# Substitutions in a nanobody against a DUF5679 protein

The target is a DUF5679 domain-containing protein from the Microgenomates group.

Target sequence: MFKNIIAPVQAWLLSRGQCVGCGSSLKNGKSEKAKVKDHDKVTCKCGRIFMFNTTNQTYRRALFEEV

Starting nanobody, numbered sequentially: QVQLQESGGGLVQPGGSLRLSCAASGFTFDVFLMYWVRQAPEKGLEWVSTIFSDNHRKYYKDSVKGRFTVSRDNAKNTLYLQMNSLKPEDAAQYYCAKPGDGDYDDSDDFLEKFYRGQGTQVTVSS

Folding the sequences together gives this model.
Amino acid sequence: MFKNIIAPVQAWLLSRGQCVGCGSSLKNGKSEKAKVKDHDKVTCKCGRIFMFNTTNQTYRRALFEEV
Amino acid sequence: QVQLQESGGGLVQPGGSLRLSCAASGFTFDVFLMYWVRQAPEKGLEWVSTIFSDNHRKYYKDSVKGRFTVSRDNAKNTLYLQMNSLKPEDAAQYYCAKPGDGDYDDSDDFLEKFYRGQGTQVTVSS
Repeated sequence: MFKNIIAPVQAWLLSRGQCVGCGSSLKNGKSEKAKVKDHDKVTCKCGRIFMFNTTNQTYRRALFEEV
Repeated sequence: QVQLQESGGGLVQPGGSLRLSCAASGFTFDVFLMYWVRQAPEKGLEWVSTIFSDNHRKYYKDSVKGRFTVSRDNAKNTLYLQMNSLKPEDAAQYYCAKPGDGDYDDSDDFLEKFYRGQGTQVTVSS
């Protein structure tokens, strides 16, 4: 199962503020206020969508219901 | 449709070298980071290397650092893995892999997939 061996690599990329699809810096993504409190929705130029937690300054992939 | 085709595997002695190639088509190669993974019967599937679309940021599994070099030629839609100082534990079926096209994370594999080729076999024997 490729997901299980790649997930740690993707988590590491996110901890560095990098898109898991293209590797672009998420600081350069399109940012907007999310419906989730204390979060921004960040869209990478490649189209992938992330959530930025403004309280702890961390990125995660957006869930389906958050977009 | 996404197609990935690995080649360049073979039989080498310990300490030898091989260069693997991955020909890509059916997608915009130069905007995706790419993976090398390998599968051996006794070790299962392992991550080997990641390369960003810019051909500069490269990451490796600790056991291959200093011996393997990943690279890409975006003009030729081709990914490479140069393998030097090969060891018996490097013997495996090697695959290149592309991240899925999904825009968000879902526990259902339908929305997040990885694409891979058929693989190329690397055998290391004394």

All structures and binding effects described here are computed predictions, not laboratory measurements.

## L33Y, F52L and R57A

Problem: The binder's CDR1 Leu33 touches target Val20 and Gly21. In CDR2, Phe52 touches target Leu13, Gln18 and Gly23, and Arg57 hydrogen-bonds to that glycine. What do L33Y, F52L and R57A do?

Solution: They are expected to hurt, so the starting design remains the template. No reliable binding geometry emerges to show why.

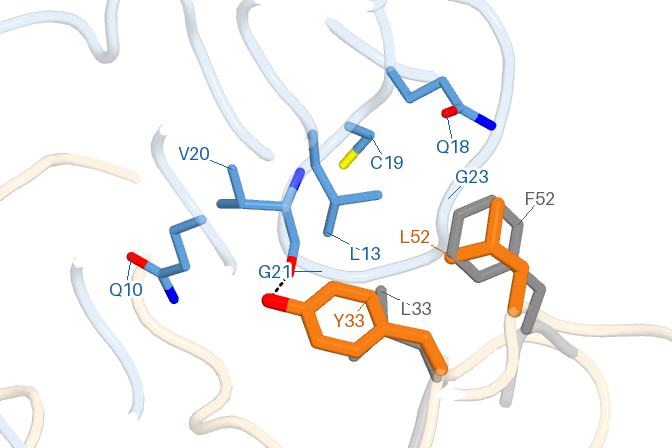
L33Y and F52L near target Leu13 and Gly21, with old side chains gray, new ones orange and target residues blue. Each close-up shows one of several predicted models, with close polar atoms joined by dashes; the text follows the consensus of the predictions, so the two can differ.

## T50W, G102Y and D103L

Problem: CDR2's Thr50 grazes target Val9, while CDR3's Gly102 and Asp103 hydrogen-bond through their backbones to target Arg61 and Ile49, respectively. How do T50W, G102Y and D103L fare?

Solution: Predicted binding stays about level, and the template stands. Trp50 reaches target Val9 and Trp12, and Leu103 meets target Gly47 and Arg48, without evident benefit. Both backbone bonds survive.

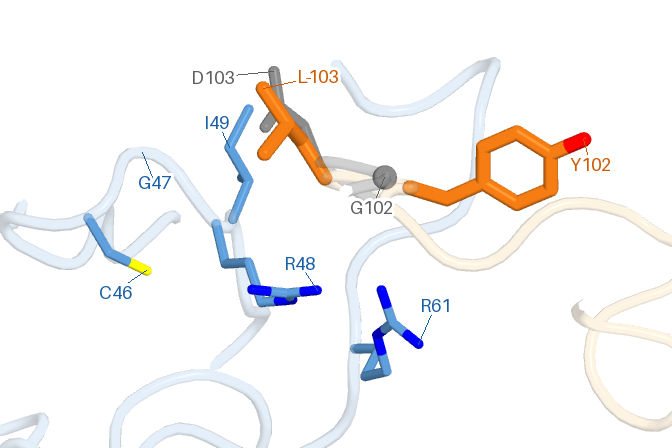
D103L and G102Y beside target Arg48, Ile49 and Arg61.

## P99F

Problem: CDR3's Pro99 rests against target Gly21. What follows from P99F?

Solution: This variant is less likely to bind, by the model, and is dropped. Its placement is uncertain, but the aromatic ring may be too bulky.

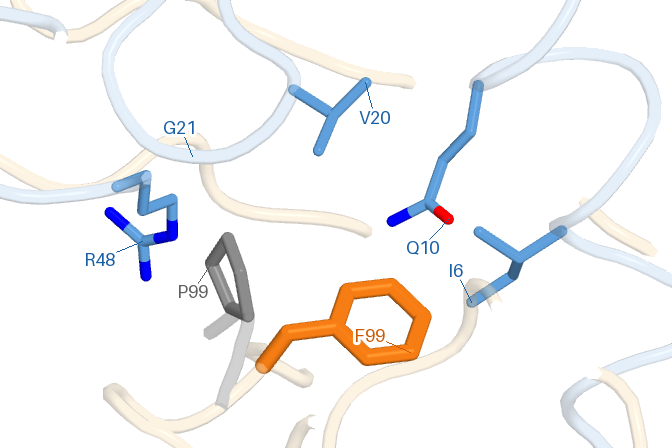
P99F near target Val20, Gly21 and Arg48.

## D103P

Problem: Binder Asp103 pairs backbones with target Ile49. Does D103P matter?

Solution: It is expected to make little difference and is not kept. Proline retains the bond, suggesting that the backbone matters more here than the side chain.

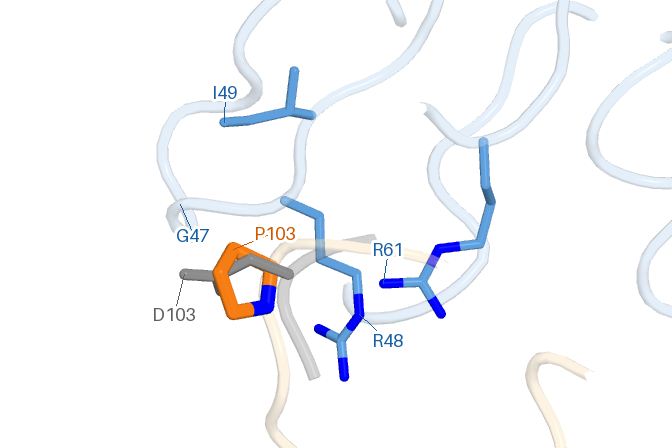
D103P beside target Arg48 and Ile49.

## F32E, L111G and E112D

Problem: CDR1's Phe32 brushes target Gly21, Cys22 and Arg48. In CDR3, Leu111 has no lasting contact, and Glu112 forms a salt bridge with target Arg61. What about F32E, L111G and E112D?

Solution: They are expected to help greatly, and this variant becomes the template. Glu32 forms a salt bridge with target Arg48, while binder Gly111 and Asp112 make no stable contact. The new charge pair plausibly contributes, though no substitution is tested alone.

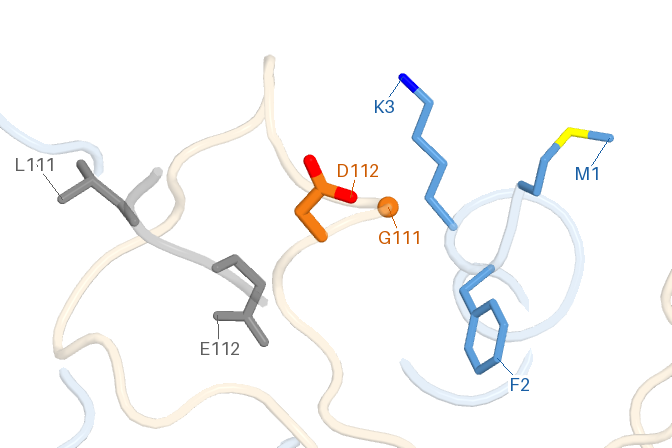
E112D and L111G near target Met1, Phe2 and Lys3, with the old binder overlaid on the new pose.

## F114L

Problem: CDR3's Phe114 lies against target Phe2, Ile6 and Gln10. What does F114L change?

Solution: The variant is about as likely to bind, by the model, so the template stays. Leucine still touches target Phe2 and Ile6, so a smaller hydrophobic group apparently suffices.

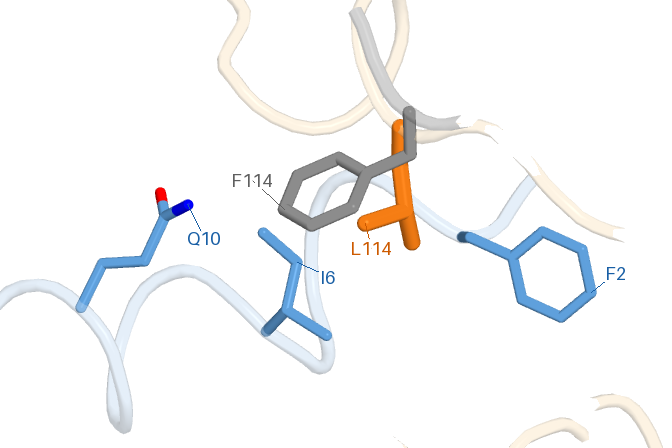
F114L beside target Phe2, Ile6 and Gln10.

## L33M, Y35G and Y59L

Problem: In CDR1, Leu33 contacts target Gly21 and Cys22, and Tyr35 covers target Ile6 and Val9. CDR2's Tyr59 meets target Trp12. How do L33M, Y35G and Y59L perform?

Solution: They are expected to hurt badly and are discarded. No dependable complex emerges. Removing the ring at binder position 35 may leave a cavity, but the three effects cannot be separated.

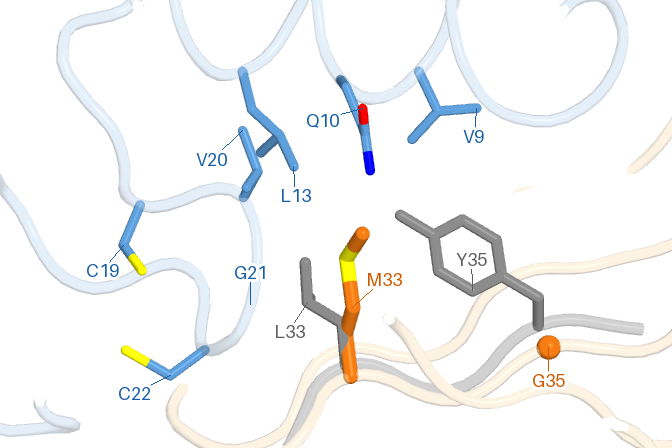
L33M and Y35G near target Val9, Gly21 and Cys22.

## L33W, Y59D and G102K

Problem: Binder Leu33, Tyr59 and Gly102 engage target Gly21, Trp12 and Arg61, respectively. What happens with L33W, Y59D and G102K?

Solution: Binding becomes far less likely, by the model, and the template holds. The geometry is unresolved. Tryptophan might crowd the target loop, and lysine might repel the target's arginines.

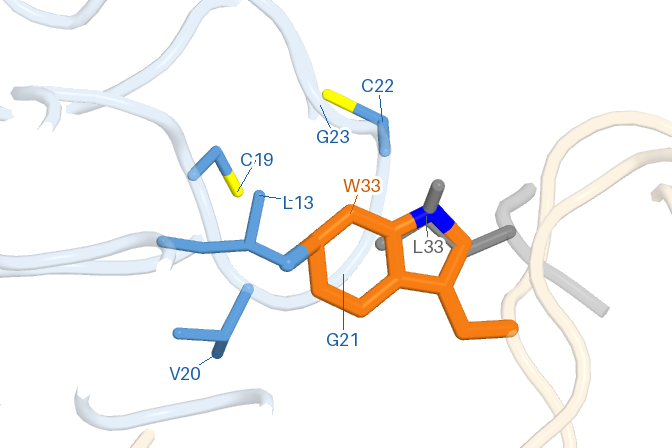
L33W near target Leu13, Gly21 and Cys22.

## Y59D

Problem: Binder Tyr59 leans on Trp12 in a target helix. What does Y59D do alone?

Solution: It is expected to hurt and is left out. Aspartate loses that contact, and binder Tyr35 loses target Val9. A short, charged side chain probably covers tryptophan poorly.

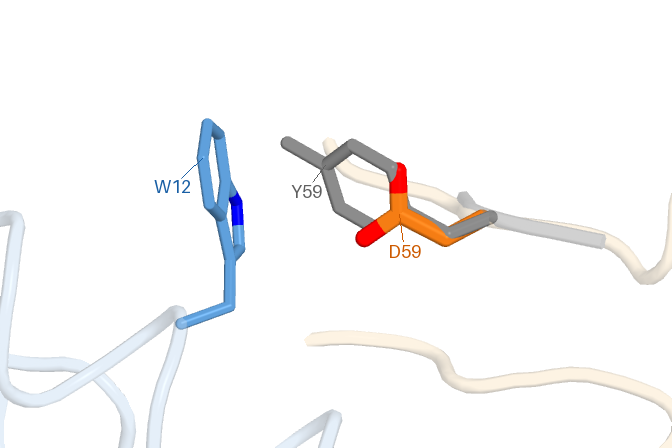
Y59D beside target Trp12.

## E32Y, Y35L and P99Y

Problem: Binder Glu32 pairs with target Arg48, Tyr35 touches target Ile6 and Val9, and Pro99 meets target Gly21. Where do E32Y, Y35L and P99Y lead?

Solution: By the model, this variant is much less likely to bind, and it is set aside. It has no trustworthy placement. Losing the negative charge and putting an aromatic ring at position 99 are both possible causes.

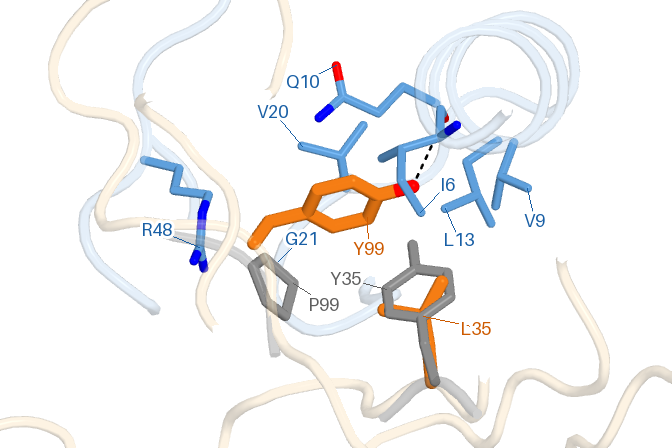
P99Y and Y35L near target Ile6, Val9 and Gly21.

## P99I

Problem: Binder Pro99 sits against Gly21 in a target loop. How does P99I compare?

Solution: This substitution is expected to help and joins the template. Ile99 touches target Val20 as well as Gly21, and its backbone hydrogen-bonds to target Arg48. Binder Asp112 also gains a salt bridge with target Arg61. A branched aliphatic side chain seems to fit where aromatic rings may not.

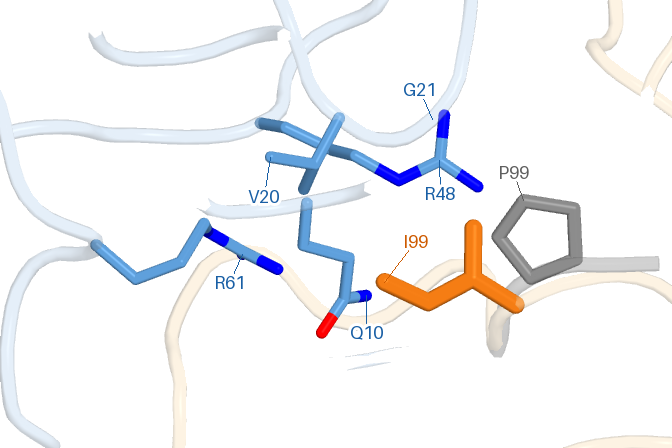
P99I beside target Val20, Gly21 and Arg48.

## D105V, D108R and F114L

Problem: In CDR3, Asp105 pairs backbones with target Ala62, Asp108 has no persistent partner, and Phe114 touches target Phe2, Lys3 and Ile6. What comes of D105V, D108R and F114L?

Solution: The variant is more likely to bind, by the model, and becomes the template. Val105 adds contact with target Arg61 and a backbone bond to target Phe64. Arg108 reaches target Leu63, despite the target's positive Arg60 nearby. Since F114L alone is neutral on an earlier template, the gain probably involves the other two, perhaps through valine's preference for an extended backbone.

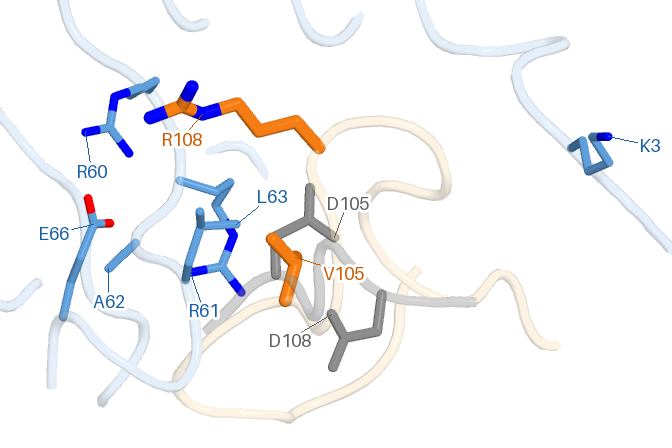
D105V and D108R near target Arg60, Arg61, Ala62 and Leu63.

## Y59L, D103S and D112G

Problem: Binder Tyr59 touches target Trp12, Asp103 bonds through its backbone to target Ile49 and Arg61, and Asp112 pairs with that arginine's charge. What do Y59L, D103S and D112G bring?

Solution: They are expected to be roughly neutral, leaving the template unchanged. Leu59 still covers target Trp12, and Ser103 keeps both backbone bonds. The salt bridge disappears, so it may be dispensable or offset by new contacts elsewhere.

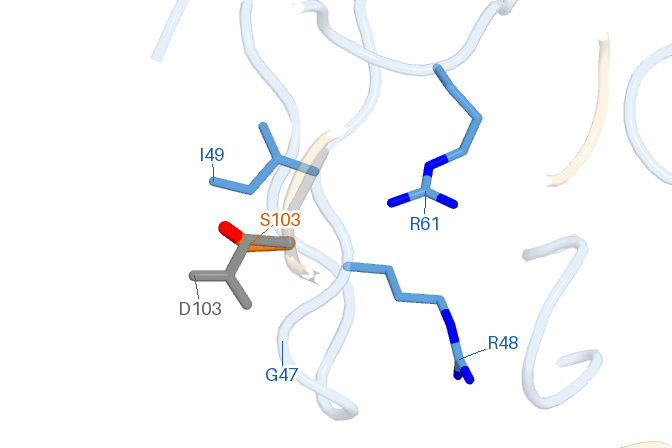
D103S beside target Ile49 and Arg61.

## E32A, F52Q and R108M

Problem: Binder Glu32 pairs with target Arg48, Phe52 contacts target Trp12, Leu13 and Gly23, and Arg108 touches target Leu63. What is the effect of E32A, F52Q and R108M?

Solution: The combination is expected to hurt severely and is not adopted. No convincing arrangement emerges, though losing both a salt bridge and aromatic packing could explain the result.

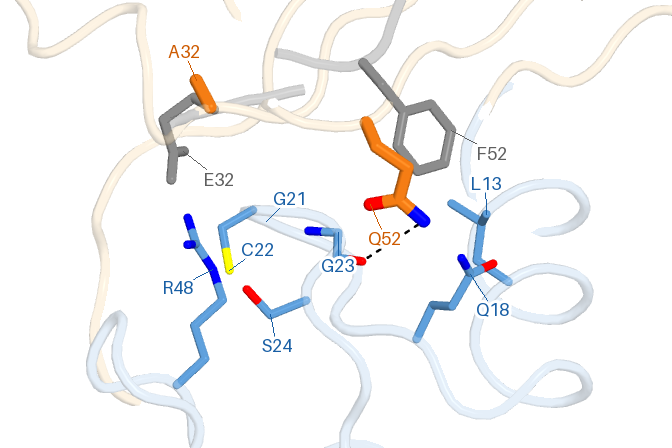
F52Q and E32A near target Leu13, Gly23 and Arg48.

## L33R

Problem: Binder Leu33 nestles among target Leu13, Gly21, Cys22 and Gly23. How does L33R fare?

Solution: This variant is far less likely to bind, by the model, so leucine stays. Its geometry is uncertain, but burying a long, charged side chain here is probably costly.

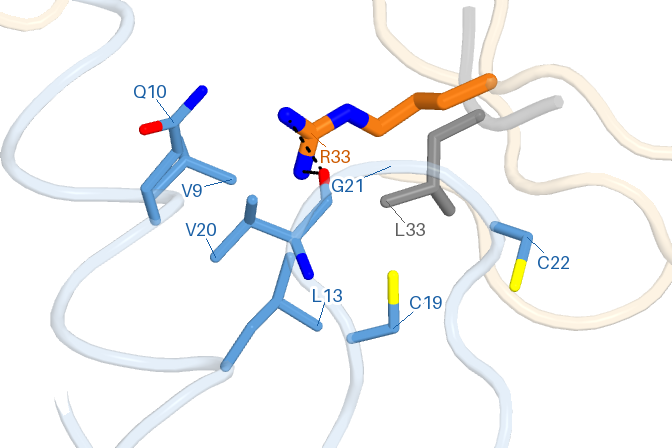
L33R near target Leu13, Gly21 and Cys22.

## S107G, F110S and L114K

Problem: In CDR3, Ser107 and Phe110 skim target Leu63 and Asn4, respectively, while Leu114 covers target Phe2 and Ile6. What results from S107G, F110S and L114K?

Solution: They are expected to hurt, and the template is retained. Lys114 loses the hydrophobic contacts, and CDR3 loses bonds to target Ile49, Arg61 and Phe64. A charge facing a nonpolar patch, or a looser loop, may be responsible.

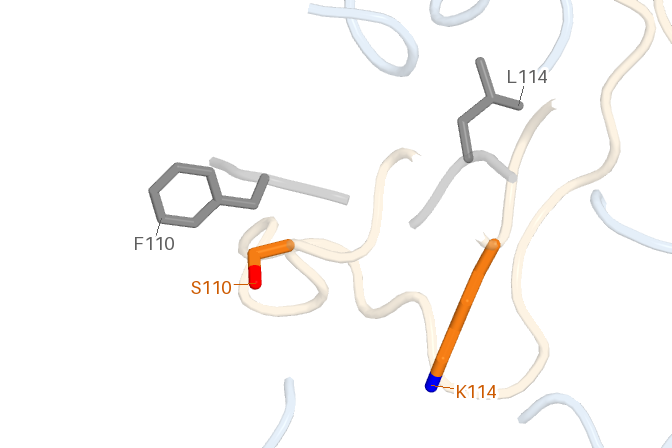
F110S and L114K, with the old binder overlaid on the new pose and no target residue close enough to draw.

## What this target wants from a binder

The best design carries F32E, P99I, D105V, D108R, L111G, E112D and F114L. By the model, it is far more likely to bind than the starting nanobody, and its interface is confidently predicted.

Final sequence: QVQLQESGGGLVQPGGSLRLSCAASGFTFDVELMYWVRQAPEKGLEWVSTIFSDNHRKYYKDSVKGRFTVSRDNAKNTLYLQMNSLKPEDAAQYYCAKIGDGDYVDSRDFGDKLYRGQGTQVTVSS

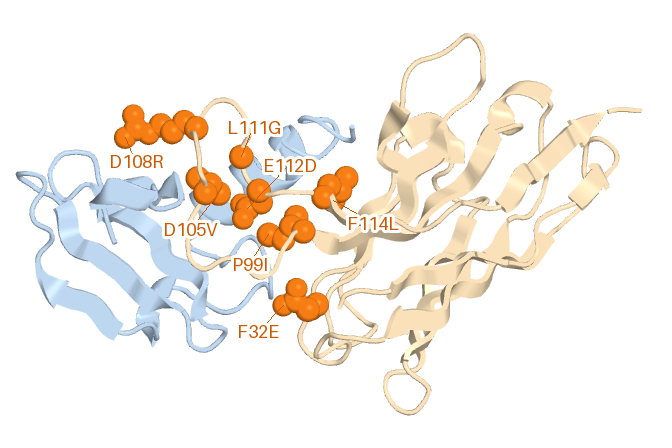
The final complex, with the target pale blue, the binder pale orange and substituted side chains as orange spheres.

The predictions favor aliphatic side chains at binder positions 33 and 99 against the target's Gly21 loop, and probably an acid at 32 facing target Arg48. They favor hydrophobic cover from binder positions 35, 52, 59 and 114 over target Phe2, Ile6, Val9, Trp12 and Leu13, with leucine apparently sufficient at 59 and 114. CDR3 positions 102, 103 and 105 supply backbone bonds. Position 103 tolerates varied side chains, and Val105 is favored alongside Arg108.

The predictions argue against arginine at binder position 33, aspartate at 59 and aromatic rings at 99. Less certainly, because the evidence comes from combined substitutions, they discourage lysine at 114 and removing the rings at 35 and 52.